The target is the DNA mismatch repair protein MutT from a Bacillus species.

Target sequence: MSSNNDIREEVSLQKIISFGEQNFGKEYITRPGAYGIIFNTEKNKIAITKHLGKYFLIGGGVEEGETPEDCLRREFLEEAGWYVKIEKYIGTAQRYFYSTNQYEYMHSIGDFYVCQRLEGFTEPIEQDHEICWVEPQQAAGLLFHEHQSWAVKQALELVI

Starting minibinder sequence: PSEEERAELEEQHAELYEQIRAARQKEKEAAREELEIRREQQENSGLSEEEVEQAKEELREERREYQQQRRAAYEKLEKVMELLAQ

This is the structural model for those sequences.
């Protein structure tokens, strides 16, 4: 029978596009995340957030006991004040990096979705986030994290 | 919902929103305190390693408790919004 190490290596090789260099001598903390892309009515712009001078897709880390949909609903409420539902799965991508804020090697694995904004609005909890509507190709160039730029490009192929 | 039911749901929404906001603020305060402990440990060796680890663990547990409170409030808020949308 295969060891757990063999199974882990096999899954890593099968699945998903990776960004960043992995330091094989380090232990990585895996952080699952969920991110959403919302198109405007004309389908020619998507919403992204500006926070501390950098651009991100709306979303974040999945908390204990959340599904990806729970996470997306919470994150959109916190960052934009919007209620949303998932329309379509885009894909999964991952990123390896060293976090200077946590002094840890991090393995972010992101699930990406096209979402639809529902009726209703409340004040965003995170008031230091600014919502920007940008063309998807421009957004792919603005986004700070490579796996989020990848997700935007994938979403364009789904819409077309 | 009726006009009276809608007004009651809107009051519930406001209360749950405030619970979420307050819990999130407490999470941020605990995270800032942990960061200060890490910075002091890096700059000054006056604190014992055991005392520092205990303090960090207490702040992490505090953050987990507020996260749980915030998440429970989100689940209730989502139900309120579903009813308001009917």
């Amino acid at each position: 029978m295969s060891s757990n190490n063999d199974i882990r290596e096999e899954v890593s090789l099968q699945k998903i596009i990776s960004f960043g260099e992995q330091n094989f001598g380090k232990e990585y903390i895996t952080r699952p995340g969920a991110y959403g892309i919302i198109f405007n009515t004309e389908k020619n712009k998507i919403a992204i957030t500006k926070h501390l001078g950098k651009y991100f897709l709306i979303g974040g880390g999945v908390e204990e006991g959340e599904t990806p949909e729970d996470c997306l609903r919470r994150e959109f409420l916190e960052e934009a004040g919007w209620y949303v539902k998932i329309e379509k799965y885009i894909g999964t991508a991952q990123r390896y990096f060293y976090s200077t804020n946590q002094y840890e090697y991090m393995h972010s694995i992101g699930d990406f979705y096209v979402c639809q904004r529902l009726e209703g609005f409340t004040e965003p909890i995170e008031q230091d986030h600014e919502i920007c509507w940008v063309e998807p190709q421009q957004a792919a160039g603005l986004l700070f994290h490579e796996h989020q730029s990848w997700a935007v490009k994938q979403a364009l192929e789904l819409v077309i | 919902p009726s006009e009276e039911e809608r007004a009651e749901l809107e009051e519930q929404h406001a209360e749950l929103y405030e619970q979420i906001r307050a819990a999130r603020q407490k999470e941020k305060e605990a995270a800032r305190e942990e960061l200060e402990i890490r910075r002091e440990q890096q700059e000054n060796s006056g604190l014992s390693e055991e005392e520092v680890e205990q303090a960090k663990e207490e702040l992490r547990e505090e953050r987990r408790e507020y996260q749980q409170q915030r998440r429970a409030a989100y689940e209730k808020l989502e139900k309120v919004m579903e009813l308001l949308a009917q």

All structures and outcomes that follow are computed from a structural model, so they are plausible predictions that no measurement has confirmed.

## Variant 1: position 74

The first swap takes the binder's tyrosine 74 to glutamate. In the starting design, which is the initial incumbent, this helix 2 tyrosine lies against the target's Arg74, Leu77 and Glu78 and hydrogen-bonds to Glu78.

The result is a large predicted loss, and the variant cannot be placed on the target with confidence. Glutamate probably fails because it removes a nonpolar surface and brings a negative charge close to the target's Glu78.

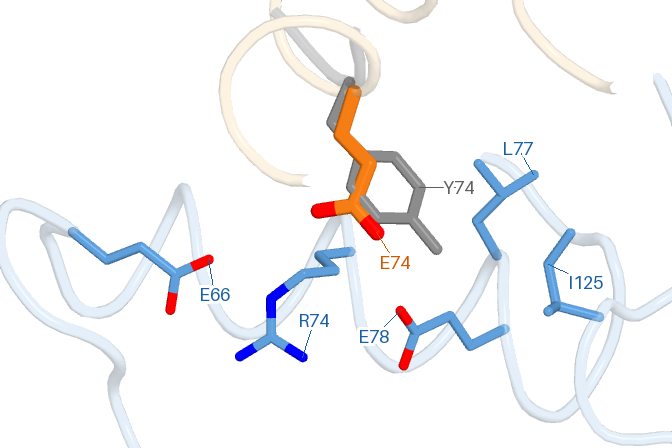
Tyrosine 74 to glutamate, laid onto the earlier pose, with the old side chain in gray, the new one in orange, and target Glu66, Arg74, Leu77, Glu78 and Ile125 in blue. Throughout, dashed lines are the polar contacts of just the one model drawn; a bond that most other predictions lack is treated as absent in the text.

## Variant 2: position 13

On binder helix 1, this variant changes histidine 13 to tryptophan. The histidine forms a hydrogen bond with the target's Tyr83.

Predicted affinity falls, and the starting design remains the incumbent. No reliable binding geometry emerges, so contacts cannot explain the loss, although the indole ring may be too bulky for this site.

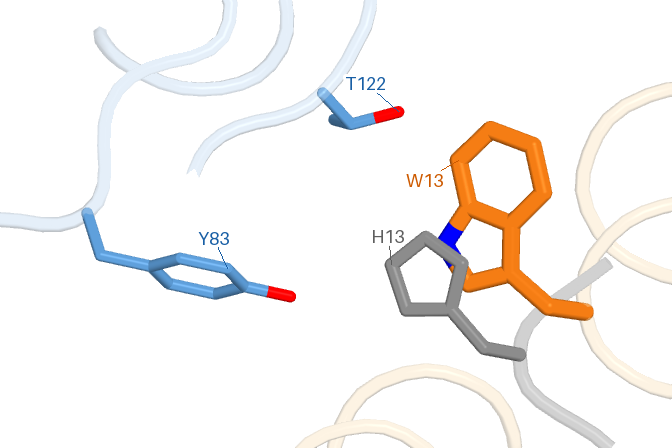
Histidine 13 to tryptophan, beside target Tyr83 and Thr122.

## Variant 3: positions 78 and 85

Two swaps arrive together on binder helix 2: glutamate 78 to phenylalanine and alanine 85 to methionine. The glutamate rests against the target's Arg73 in a salt bridge, but also sits near the like-charged Asp70. The alanine makes no lasting contact.

The pair yields a predicted gain and becomes the incumbent. Binder Phe78 meets the target's Arg73, Leu77 and Tyr83, and binder Met85 also reaches Tyr83. Elsewhere, the binder's Leu35 and Arg39 pick up target Gln102 and Tyr103 respectively, while its Arg24 leaves target Ile125. Broader nonpolar contact and relief of charge repulsion plausibly outweigh the lost salt bridge, but neither swap can be credited alone.

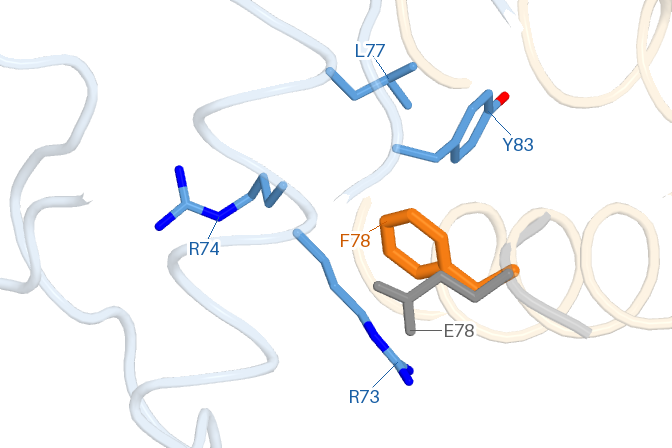
Glutamate 78 to phenylalanine, with target Arg73, Arg74, Leu77 and Tyr83.

## Variant 4: position 78

Changing the binder's phenylalanine 78 to leucine replaces the ring that spans target Arg73, Leu77 and Tyr83.

The swap is expected to reduce affinity, so phenylalanine stays. Leucine retains only Tyr83, although binder Gln67 now touches target Glu63 and binder Tyr74 bonds to the backbone of target Arg74. Hydrophobicity alone appears insufficient: the patch seems to need the reach of the larger, flatter side chain.

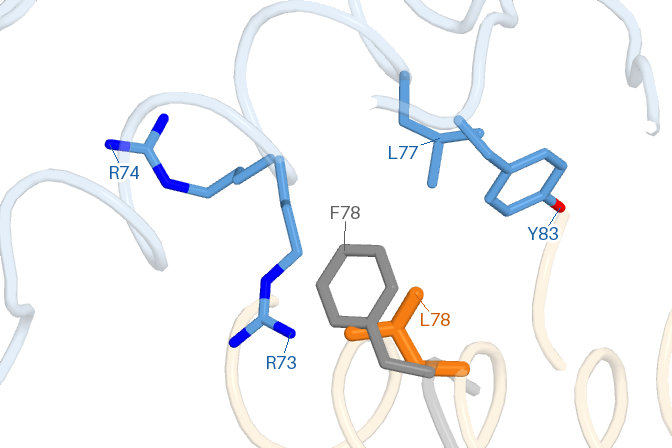
Phenylalanine 78 to leucine, with target Arg73, Arg74, Leu77 and Tyr83.

## Variant 5: positions 42 and 78

This variant takes the binder's glutamine 42 to aspartate and phenylalanine 78 to valine. The glutamine, on helix 1, leans on target Tyr103, while the phenylalanine covers target Arg73, Leu77 and Tyr83.

Together they bring a predicted loss, and neither is kept. Neither new residue holds a stable contact, and amid other rearrangements the binder's Leu35 and Arg39 lose target Gln102 and Tyr103. Both replacements are probably too short to reach their partners, though their shares of the loss cannot be separated.

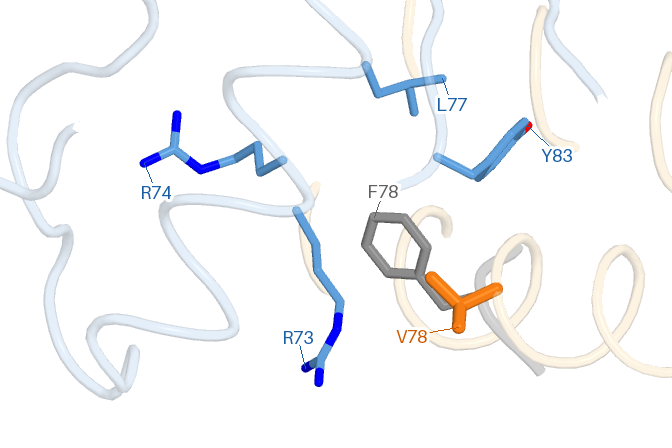
Phenylalanine 78 to valine, with target Arg73, Arg74, Leu77 and Tyr83.

## Variant 6: positions 21 and 42

Binder helix 1 receives two swaps, arginine 21 to isoleucine and glutamine 42 to phenylalanine. The arginine only grazes target Ile125, and the glutamine sits against target Tyr103.

Predicted affinity falls below that of the incumbent, which stands. Binder Ile21 is as marginal as the arginine, and Phe42 finds no steady partner, while binder Arg24 adds contacts with target Glu78 and Glu126. Losing the contact between position 42 and Tyr103 may be responsible, but the isoleucine, less suited to a helix than arginine, could also contribute.

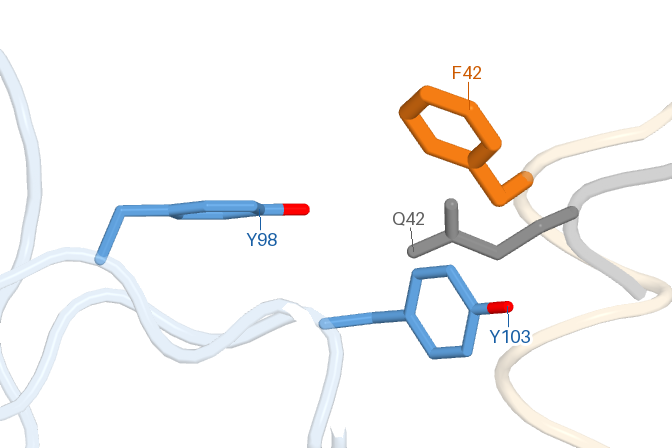
Glutamine 42 to phenylalanine, near target Tyr98 and Tyr103.

## Variant 7: position 71

Here the swap is arginine 71 to proline, within binder helix 2. In the incumbent, the arginine donates a hydrogen bond to the backbone of Gly65 in a target loop.

A predicted loss follows, and the swap is discarded. Proline makes no persistent contact, and binder Arg39 leaves target Tyr103, although binder Arg24 regains target Ile125. Because proline lacks the amide hydrogen that helical bonding requires, distortion of helix 2 is a likely cause.

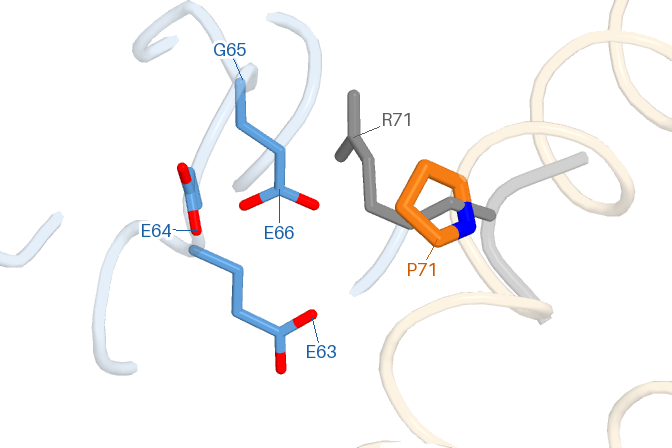
Arginine 71 to proline, beside target Glu63, Glu64, Gly65 and Glu66.

## Variant 8: position 13

Swapping the binder's histidine 13 to leucine puts a nonpolar side chain where the histidine hydrogen-bonds to target Tyr83.

Predicted affinity is about the same, and the incumbent keeps its histidine. Leucine does not engage the target, which suggests that the hydrogen bond contributes little. The earlier loss with tryptophan is therefore more plausibly a matter of size.

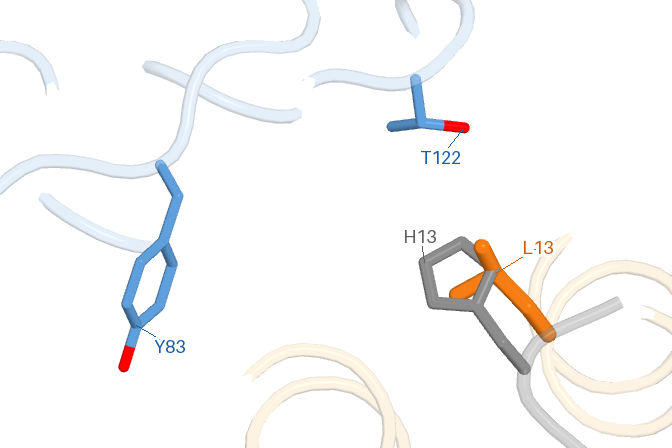
Histidine 13 to leucine, beside target Tyr83 and Thr122.

## Variant 9: position 42

The next swap, glutamine 42 to histidine, alters a binder residue that rests on target Tyr103.

It leaves predicted affinity essentially level and is not adopted. Histidine preserves the Tyr103 contact, which aspartate and phenylalanine did not in their paired swaps. A medium-sized, polar and largely neutral side chain seems to suit this position.

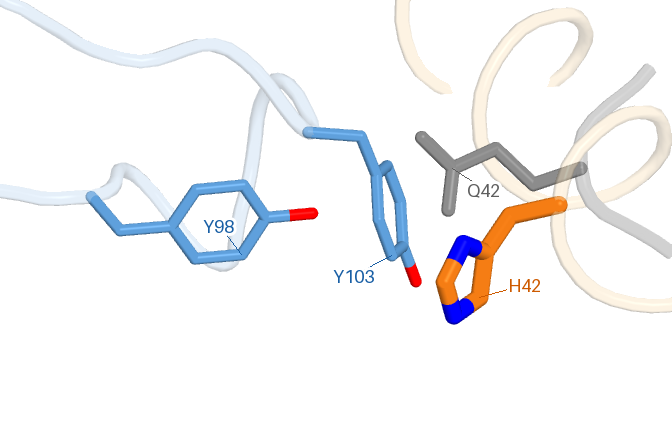
Glutamine 42 to histidine, near target Tyr98 and Tyr103.

## Variant 10: position 71

This variant converts the binder's arginine 71 to alanine, replacing the side chain that bonds to the backbone of target Gly65.

No appreciable change in affinity is predicted, and arginine stays. Like proline, alanine has no steady hold on the target, but it fits comfortably in a helix. The comparison supports the inference that proline's cost comes from its backbone and that the arginine's bond is dispensable.

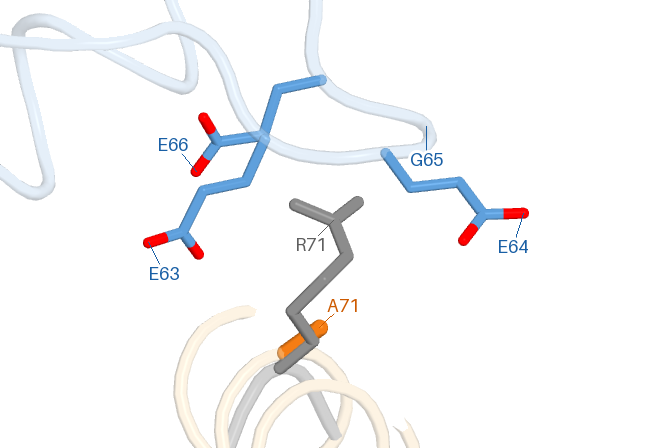
Arginine 71 to alanine, beside target Glu63, Glu64, Gly65 and Glu66.

## Variant 11: position 38

On binder helix 1, the swap is arginine 38 to lysine. The arginine hydrogen-bonds to the backbone of target Gln102 and forms a salt bridge with target Glu104.

The variant roughly matches the incumbent in predicted affinity and does not displace it. Lysine reproduces both interactions, so a long, positively charged side chain of either kind appears adequate.

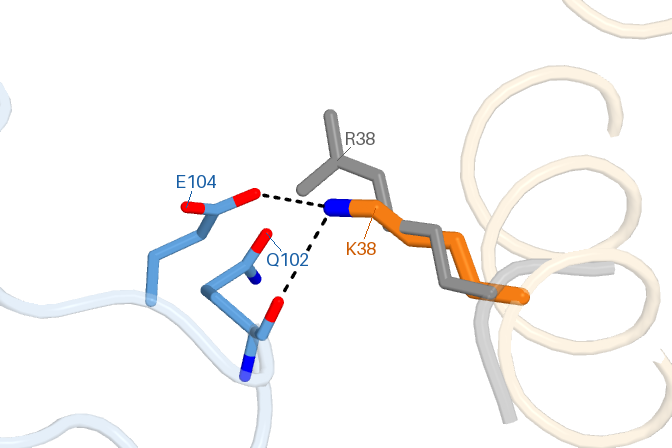
Arginine 38 to lysine, with target Gln102 and Glu104.

## Variant 12: position 74

This swap takes the binder's tyrosine 74 to leucine. The tyrosine still contacts target Arg74, Leu77 and Glu78, with a hydrogen bond to the last.

Predicted affinity rises, and the variant becomes the incumbent. Leucine itself touches only target Arg74, but the binder's Arg24, Gln67 and Arg71 now settle against target Ile125, Glu63 and Glu66 respectively, while its Met85 leaves target Tyr83. A smaller nonpolar residue may let both helices seat more favorably. Set beside the glutamate variant, this suggests that nonpolar character matters more here than the hydrogen bond.

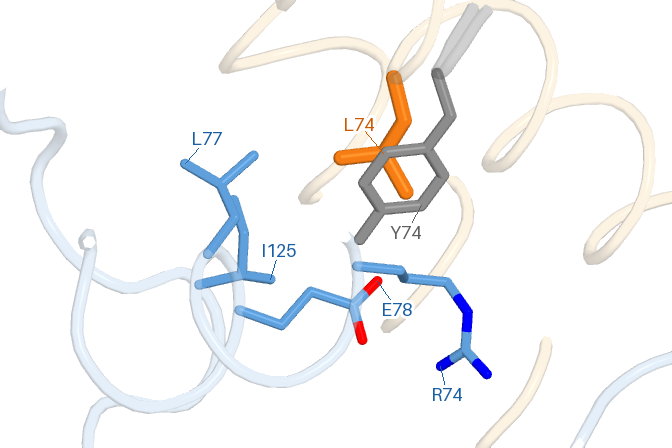
Tyrosine 74 to leucine, with target Arg74, Leu77, Glu78 and Ile125.

## Variant 13: position 81

Further along binder helix 2, the variant changes methionine 81 to asparagine. The methionine lies against target Tyr83.

This swap is expected to enhance affinity and is carried into the incumbent. Asparagine keeps the Tyr83 contact and adds a hydrogen bond to the backbone of target Glu119, while binder Arg38 gains one to target Gln102. The amide probably helps by anchoring a target loop through a bond that methionine cannot offer.

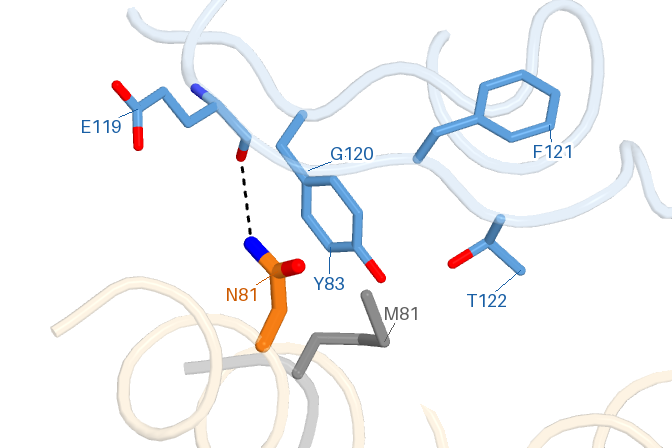
Methionine 81 to asparagine, with target Tyr83, Glu119, Gly120, Phe121 and Thr122.

## Variant 14: position 24

The swap of arginine 24 to lysine falls on binder helix 1, where the arginine lies along target Ile125 and pairs with target Glu126.

Predicted affinity holds steady, and the incumbent is retained. Lysine keeps both contacts and adds a salt bridge to target Glu78. The extra ion pair brings no evident benefit, perhaps because the cost of shedding water offsets the attraction.

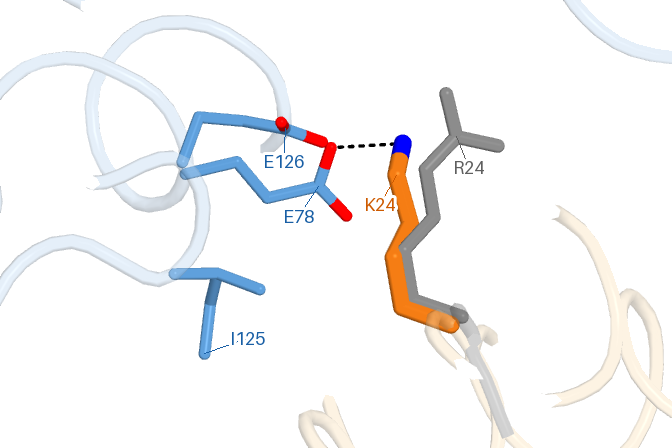
Arginine 24 to lysine, with target Glu78, Ile125 and Glu126.

## Variant 15: position 41

Also on binder helix 1, this variant takes glutamine 41 to arginine. The glutamine has no consistent partner on the target.

Neither a gain nor a loss is predicted, so glutamine remains. Arginine finds no partner either, and its charge presumably sits too far from the target to matter.

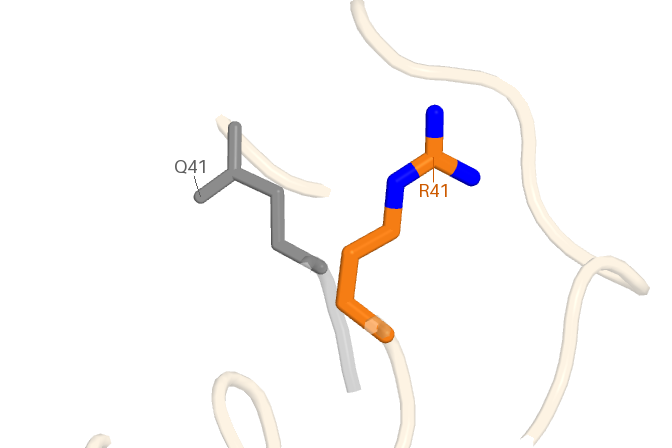
Glutamine 41 to arginine, with no target residue close enough to be drawn.

## Variant 16: position 67

On binder helix 2, the swap is glutamine 67 to arginine. The glutamine touches Glu63 in the target's acidic loop.

Predicted affinity is effectively unchanged, and the swap is not kept. Arginine maintains the contact and forms a salt bridge with Glu63. As at position 24, an added ion pair seems to be worth little, possibly because water competes for both charges.

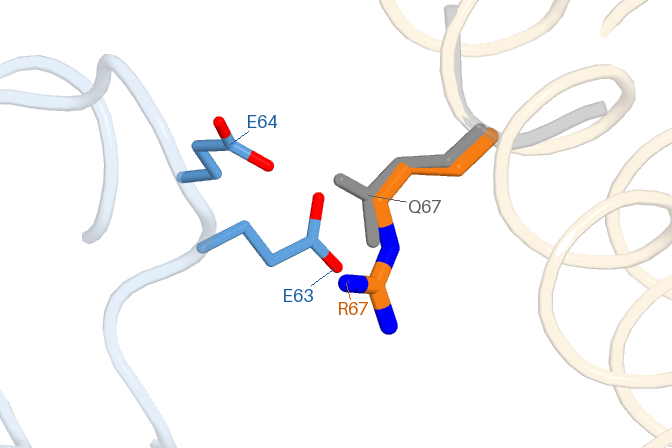
Glutamine 67 to arginine, beside target Glu63 and Glu64.

## The resulting design

The best design overall is variant 13, which shows a large predicted gain over the start and a confidently modelled interface. It carries tyrosine 74 to leucine, glutamate 78 to phenylalanine, methionine 81 to asparagine and alanine 85 to methionine, all on helix 2.

Final sequence: PSEEERAELEEQHAELYEQIRAARQKEKEAAREELEIRREQQENSGLSEEEVEQAKEELREERREYQQQRRAALEKLFKVNELLMQ

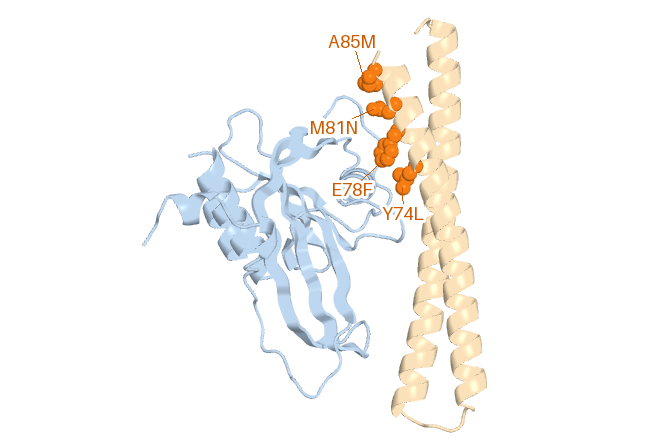
The whole final complex, with the target in pale blue, the binder in pale orange and the side chains that differ from the start as orange spheres.

## What the predictions favor

On binder helix 2, the predictions favor a compact nonpolar residue at 74, facing target Arg74, and an aromatic ring at 78, spanning target Arg73, Leu77 and Tyr83. At 81 they favor a small amide that reaches the backbone of target Glu119. Binder Met85 ends up against target Glu119 and Gly120, though its own contribution is never isolated. Binder Arg70 bridges target Glu63 and Glu78 but is never varied.

On helix 1, the modelled interface places the binder's Tyr17 and Ile20, also unvaried, against the target loop bearing Ile125. Arginine and lysine serve about equally at 24, opposite target Glu126, and at 38, opposite target Gln102. Glutamine or histidine suits 42, beside target Tyr103.

The predictions argue against a negative charge at binder position 74, smaller aliphatic residues at 78, tryptophan at 13 and proline at 71. Additional salt bridges at 24 and 67 bring no predicted gain, so this target appears to reward well-sized side chains and a well-placed backbone hydrogen bond more than further charge pairing.